# A minibinder against a WXG100 protein

The surface covered by the binder was a largely hydrophobic strip running along two helices and onto the loop between them, with polar residues at its edges. It belonged to a WXG100 family type VII secretion target from Actinomycetes.

Target sequence: MAVGGELATLRDLHKTLDTSAQEIEKVSGDVDKSVQSTVWTGTNAEKFRDAWQTFKPTLTPKLVEAMNEAKEDIKMQHNNLAAATGESDRI

Starting binder, a helical protein of 71 residues: MTKELRRNLRRLVRLTSDIIISAAGDNPELQEDARKAVEAAIADTPETDAEFDAAIEAYFIRYSELQEALQ

Computed backbone of the complex, before any changes:
């Protein structure tokens, strides 16, 4: 793969990680909103709301942060390769 | 559980399972464990709210275990 193709691959991966992190945040918010709905009530609803509150931190702080860290690593790889090969593109 | 919540939970499971399987990437044993756990926790066609609720709660547990294993 030529250097231009490798730079494009890194740019595509960076975009995919960014998009996926945003999708996780959006889906978590949609679940959070729908789990708080007053239409669903009772003991089972309260138990599920508690389970969701326990689970949610594994998504928005942990998974999203891991994806953002990977995204920053890819940005550094792209920009270092571009600099080393005389390309002016940066992400 | 409401239809809206069930739909959103299915979206969540599909999105997070794709990410976990991808994160297991070049570790074939971990990738297989991740895929099995997701498939076991979420059948495509639960027919009752009780079956769906149980599958989602099991998925929360398995996802958390898989996430720890990937770190």
């Amino acid at each position: 793969m030529a250097v231009g193709g490798e730079l494009a691959t890194l740019r595509d991966l960076h975009k995919t990680l960014d998009t996926s992190a945003q999708e996780i945040e959006k889906v978590s918010g949609d679940v959070d909103k729908s789990v708080q709905s007053t239409v669903w009530t009772g003991t089972n609803a309260e138990k599920f709301r508690d389970a969701w509150q326990t689970f949610k931190p594994t998504l928005t702080p942990k998974l999203v942060e891991a994806m953002n860290e990977a995204k920053e690593d890819i940005k550094m790889q792209h920009n270092n390769l571009a600099a080393a090969t005389g390309e002016s593109d940066r992400i | 559980m409401t239809k809206e919540l069930r739909r959103n939970l299915r979206r969540l499971v599909r999105l997070t399972s794709d990410i976990i399987i991808s994160a297991a990437g070049d570790n074939p044993e971990l990738q297989e464990d991740a895929r099995k756990a997701v498939e076991a926790a979420i059948a495509d066609t639960p027919e009752t709210d009780a079956e769906f609720d149980a599958a989602i709660e099991a998925y929360f547990i398995r996802y958390s275990e898989l996430q720890e294993a990937l770190q």

All structures and outcomes here are a model's predictions, plausible but never measured. Each round mutated the incumbent, the best binder so far, and only an improvement replaced it.

## The aromatic patch and the polar edge

Consider round 1, phenylalanine 60 to tyrosine. The original ring lay against target Phe48, Ala51, Trp52 and Phe55. Relative to the incumbent, predicted affinity was sharply lowered. The model could not place the variant reliably, perhaps because the added hydroxyl was costly to bury among nonpolar residues.

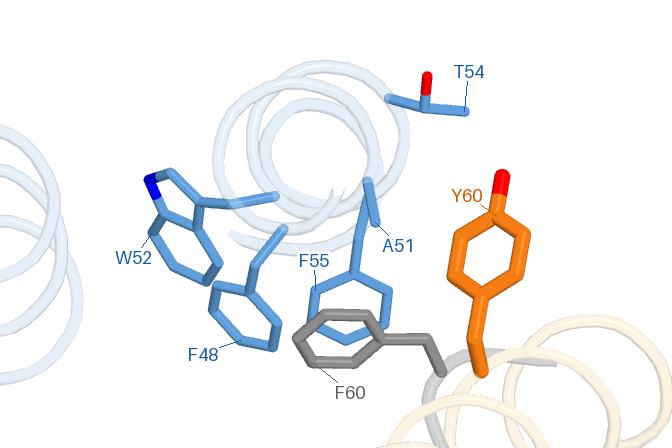
Phenylalanine 60 to tyrosine, overlaid on the earlier pose near target Phe48, Trp52 and Phe55, with the old side chain gray, the new one orange and target residues blue. Dashes in these pictures mark polar contacts in a single prediction; only those that persist from model to model count as bonds in the text.

Round 2 combined asparagine 8 to proline with arginine 11 to isoleucine. Asn8 had touched target Val31 and hydrogen-bonded to Ser34 and the Asp30 backbone, while Arg11 touched Val27 and formed a salt bridge with Asp30. Modelled binding worsened greatly, and no dependable pose emerged. Proline may have disrupted the first helix, though the mutations were not separated.

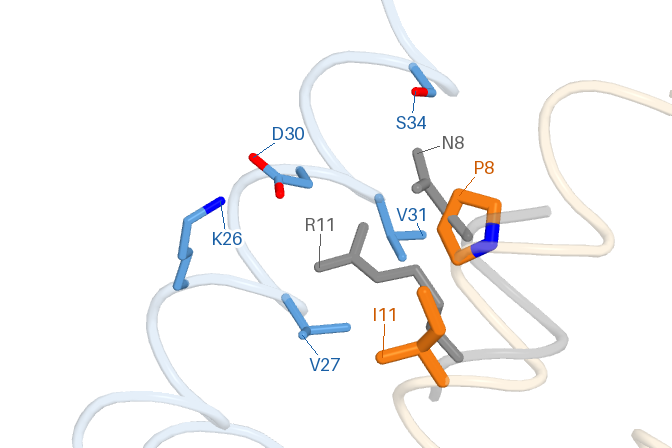
Asparagine 8 to proline and arginine 11 to isoleucine, near target Val27, Asp30 and Ser34.

## The first helix and the turn beyond it

Round 3 changed serine 17 to proline at the start of the second helix, where serine made no steady target contact. This was likely an improvement, and the variant became the incumbent. Proline made no steady contact either, but binder Thr2, Thr16 and Ile20 now reached target Trp40, Ile24 and Phe55, respectively. Binder Met1 and Leu5 left target Phe48, and Ile19 left Ile24. Proline suits the first turn of a helix and may have steadied this corner.

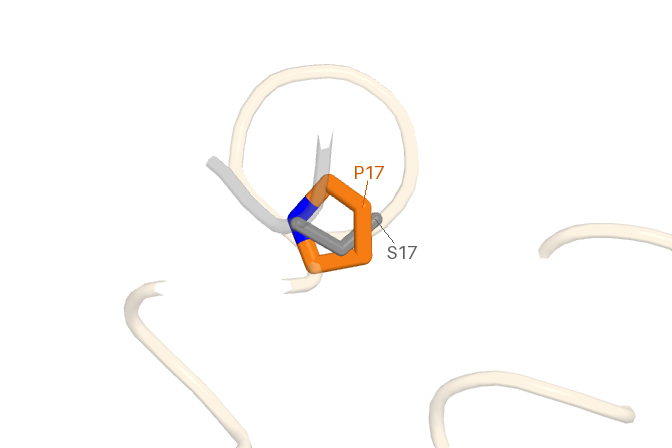
Serine 17 to proline, with no target residue near enough to show.

Round 4 paired leucine 12 to isoleucine with serine 64 to glutamine. Leu12 had nestled among target Val27, Trp52 and Leu59, and Ser64 touched Ala51. The predicted consequence was much weaker binding. Yet Ile12 added target Val31 and Phe55, and Gln64 hydrogen-bonded to Thr54 and the Asp50 backbone. These contacts did not explain the loss; isoleucine's branching near the backbone may have fitted the helix poorly.

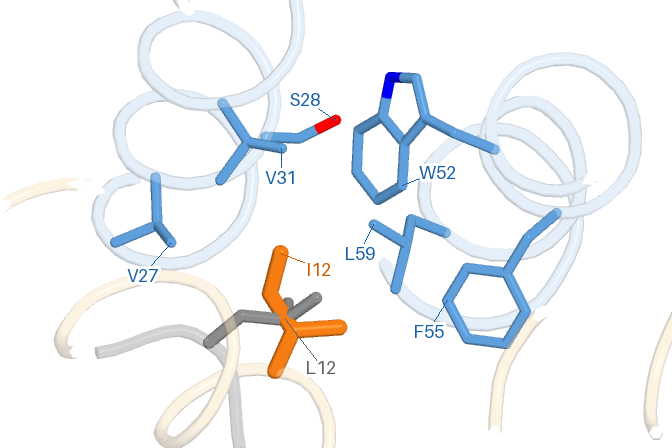
Leucine 12 to isoleucine, among target Val27, Val31, Trp52, Phe55 and Leu59.

Consider next threonine 2 to serine with asparagine 8 to glutamine, in round 5. Thr2 had rested on target Val39 and Trp40, and Asn8 bonded to Asp30 and Ser34. Computed affinity fell below the incumbent's. Ser2 traded its packing for a hydrogen bond to target Thr38, while Gln8 stayed beside Asp30 and Val31 without hydrogen-bonding. The longer amide probably missed its partners, although either mutation could have contributed.

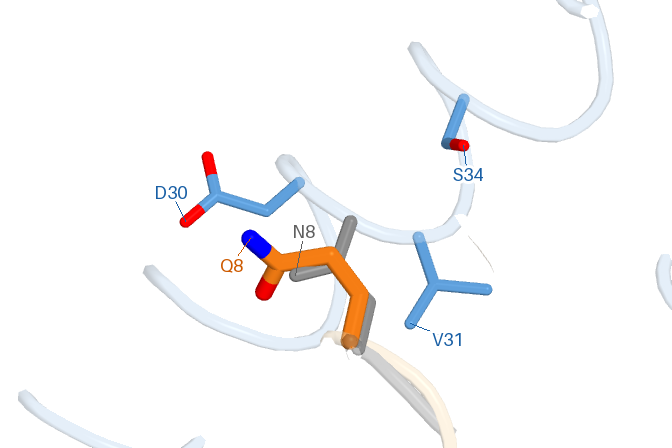
Asparagine 8 to glutamine, beside target Asp30, Val31 and Ser34.

In round 6 it was asparagine 8 to tyrosine alone that was examined, again replacing the partner of target Asp30 and Ser34. Predicted binding deteriorated severely, with no trustworthy pose. Taken with the proline and glutamine variants, this suggested that the site needed asparagine's particular size and hydrogen-bonding geometry.

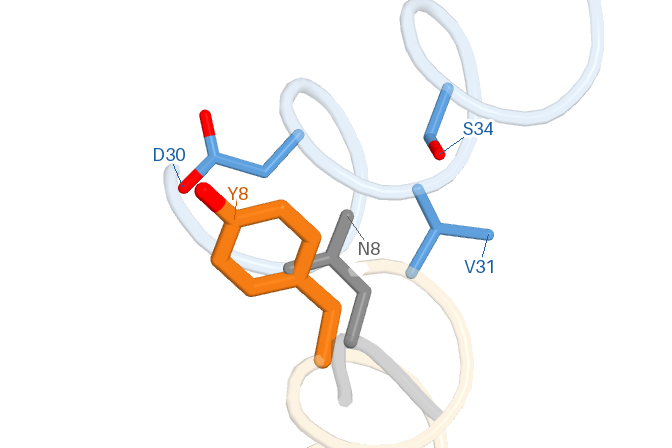
Asparagine 8 to tyrosine, near target Asp30, Val31 and Ser34.

Round 7 made leucine 9 to tyrosine and leucine 12 to phenylalanine. Leu9 had lain against target Val31 and Phe48, and Leu12 against Val27, Trp52 and Leu59. The pair was likely a major setback. The model found no convincing arrangement, possibly because the rings crowded spaces that leucine already filled.

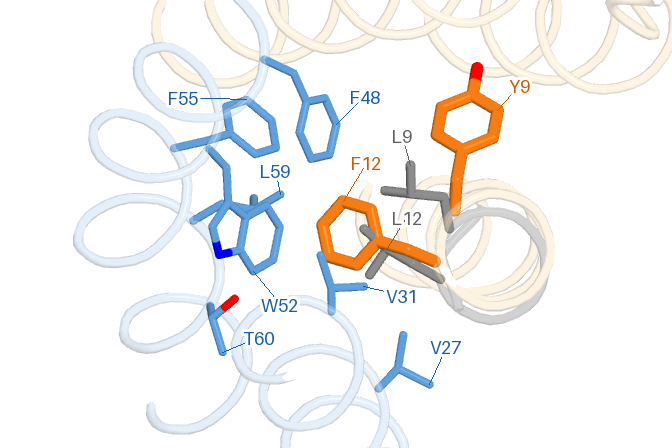
Leucine 9 to tyrosine and leucine 12 to phenylalanine, near target Val27, Val31, Phe48 and Trp52.

Round 8 tried threonine 16 to isoleucine, at a loop position touching target Ile24. The computed result was essentially preserved binding, so threonine stayed. Isoleucine kept the same partner, and binder Leu5 regained target Phe48. Extra hydrophobicity apparently bought little here.

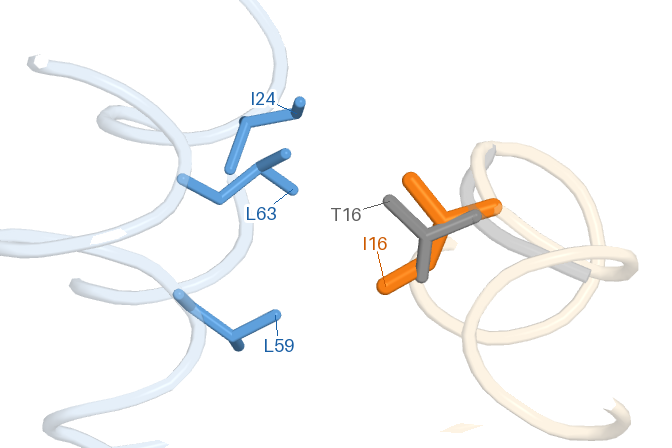
Threonine 16 to isoleucine, near target Ile24, Leu59 and Leu63.

## The fourth helix and the aromatic patch

Take round 9, glutamate 57 to asparagine, where glutamate had leaned on target Phe48. Predicted affinity was neither appreciably raised nor lowered, and the incumbent stood. Asparagine still touched that ring, suggesting that the contact did not depend on charge.

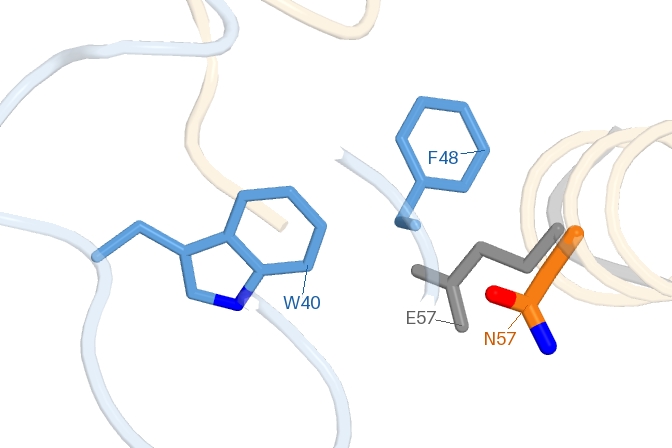
Glutamate 57 to asparagine, near target Trp40 and Phe48.

Round 10 joined isoleucine 42 to glutamate with tyrosine 59 to phenylalanine. Ile42, in the third helix, had no lasting target contact, and Tyr59 only grazed target Phe55. Modelled binding improved, and both mutations were carried forward. Phe59 now settled against Phe55, binder Ile19 gained target Thr58 and Leu59, and Glu42 remained out of contact. Removing the hydroxyl may have allowed closer ring packing, but an indirect benefit from Glu42 could not be excluded.

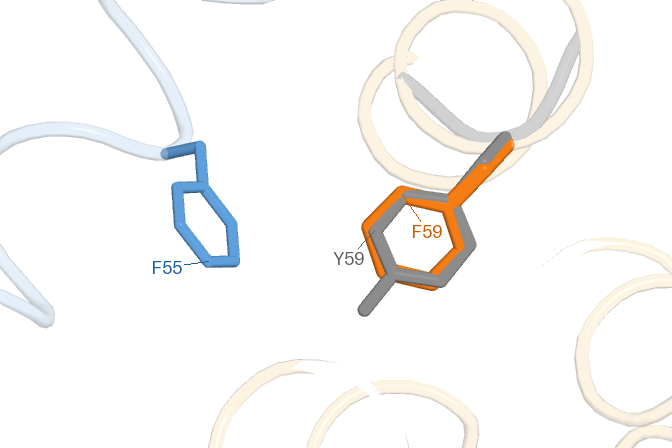
Tyrosine 59 to phenylalanine, beside target Phe55.

Round 11 combined leucine 5 to valine with phenylalanine 60 to tyrosine. Leu5 had touched target Ser34, Val35, Trp40 and Phe48, while Phe60 met Phe48, Trp52 and Phe55. This was likely a large step backward. The shorter Val5 lost Phe48, whereas Tyr60 kept its aromatic neighbors. Given round 1, the hydroxyl was probably costly even with those contacts intact.

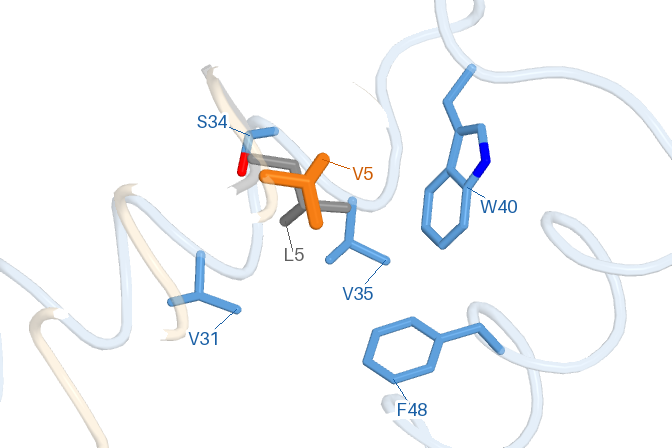
Leucine 5 to valine, near target Ser34, Val35, Trp40 and Phe48.

Round 12 brought methionine 1 to isoleucine and phenylalanine 60 to valine. Met1 had rested on target Trp40, and Phe60 on the aromatic patch. The expected consequence was greatly weakened binding. No reliable pose remained. Valine may have left a cavity where the ring had been, though the contribution of Ile1 was unknown.

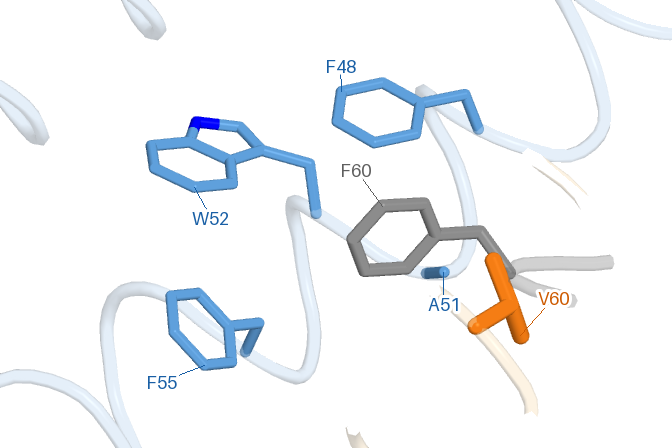
Phenylalanine 60 to valine, facing target Phe48, Ala51, Trp52 and Phe55.

Consider tyrosine 63 to methionine, in round 13. Tyrosine had covered target Thr54 and Phe55. Against the incumbent, predicted affinity was lowered. Methionine kept Phe55 but exchanged Thr54 for Ala51, and binder Glu57 lost target Phe48. A flexible chain probably covered this surface less well than a flat ring.

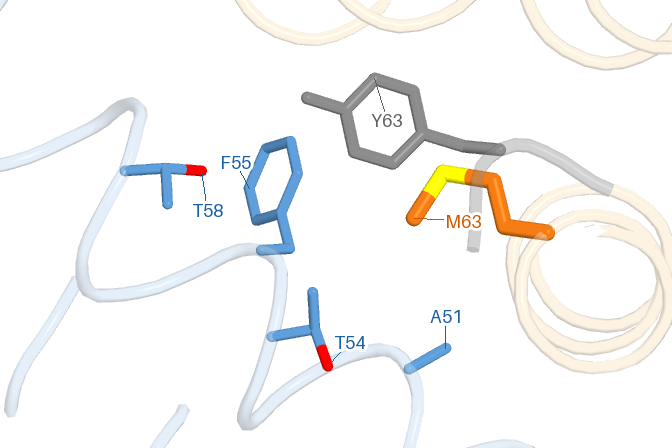
Tyrosine 63 to methionine, near target Ala51, Thr54 and Phe55.

## The first helix and its partners

In round 14 it was arginine 11 to glutamine that was tested, at the position touching target Val27 and pairing with Asp30. Computed binding held about level, and arginine was retained. Glutamine lost the salt bridge and only brushed Val27. The bridge therefore seemed dispensable, perhaps because water competed for its charges, which cast further suspicion on the proline of round 2.

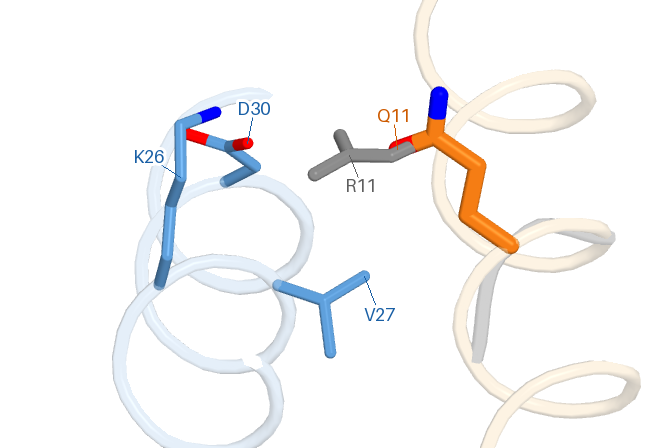
Arginine 11 to glutamine, near target Lys26, Val27 and Asp30.

Round 15 paired glutamate 4 to proline with leucine 5 to valine. Glu4 had touched target Ser34, and Leu5 spanned Ser34, Val35, Trp40 and Phe48. Together they were likely a setback. Pro4 scarcely reached Ser34, and Val5 again fell short of Phe48; either could have mattered. The milder loss than in round 11 was consistent with Tyr60 doing much of the damage there.

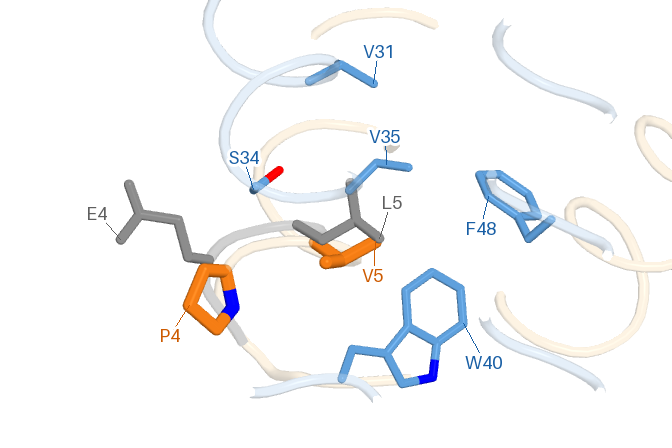
Glutamate 4 to proline and leucine 5 to valine, near target Ser34, Trp40 and Phe48.

Round 16 made glutamate 4 to alanine and leucine 12 to glutamine, replacing a neighbor of target Ser34 and the residue seated among Val27, Trp52 and Leu59. The modelled consequence was far weaker binding. Ala4 made only glancing contact with Ser34, while Gln12 touched Val27 and Val31 but lost Trp52 and Leu59. A polar amide probably suited this hydrophobic site badly, though it was not tested alone.

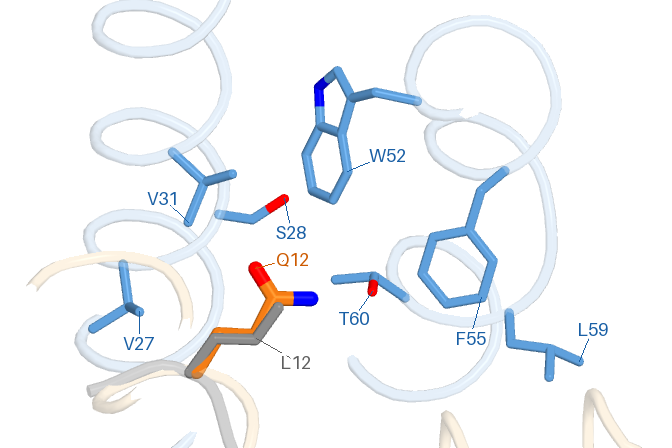
Leucine 12 to glutamine, near target Val27, Val31, Trp52 and Leu59.

Consider round 17, leucine 9 to tyrosine with glutamate 57 to tryptophan. Leu9 had touched target Val31 and Phe48, and Glu57 touched Trp40 and Phe48. Predicted affinity dropped far below the incumbent's. Tyr9 added target Val35 and Trp52, and Trp57 added Asn44, so contacts alone did not account for the loss. Crowding or a buried hydroxyl at position 9 would fit both this round and round 7.

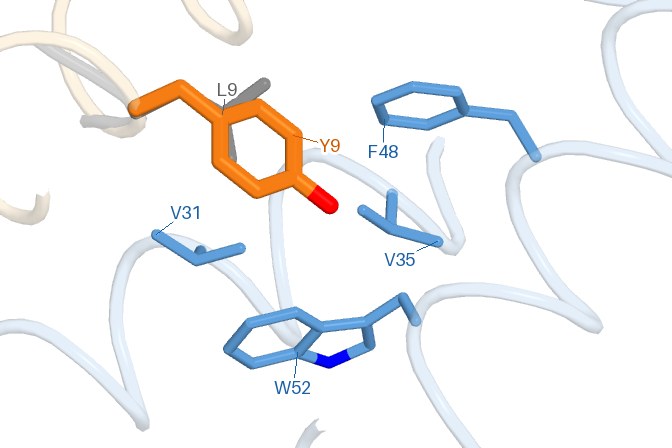
Leucine 9 to tyrosine, among target Val31, Val35, Phe48 and Trp52.

## What the target wanted

The best design came from round 10 and carried serine 17 to proline, isoleucine 42 to glutamate and tyrosine 59 to phenylalanine. It was predicted to bind far better than the starting design, with a confidently modelled interface.

Final binder: MTKELRRNLRRLVRLTPDIIISAAGDNPELQEDARKAVEAAEADTPETDAEFDAAIEAFFIRYSELQEALQ

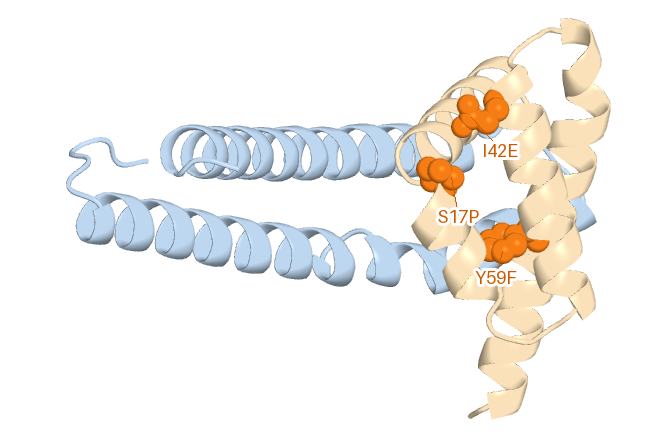
The whole final complex, with the target pale blue, the binder pale orange and side chains that differ from the start as orange spheres.

The predictions favored a closely fitted hydrophobic core. Binder Phe60 met target Phe48, Trp52 and Phe55, with Tyr63 alongside on Phe55. Leucines at binder positions 5, 9 and 12 covered the strip from target Trp40 to Leu59, although their replacements were only tested in combination. At the polar edge, the model preferred the short amide of binder Asn8 for target Asp30 and Ser34. It also favored binder Pro17 at the start of a helix, and Phe59 together with Glu42.

Binder positions 11, 16 and 57 each tolerated a substitution without predicted gain. The predictions argued against a hydroxyl or a small side chain at position 60, against replacing Asn8 or the ring at 63, and against making the core leucines bulkier, shorter, polar or branched near the backbone, even when that added contacts.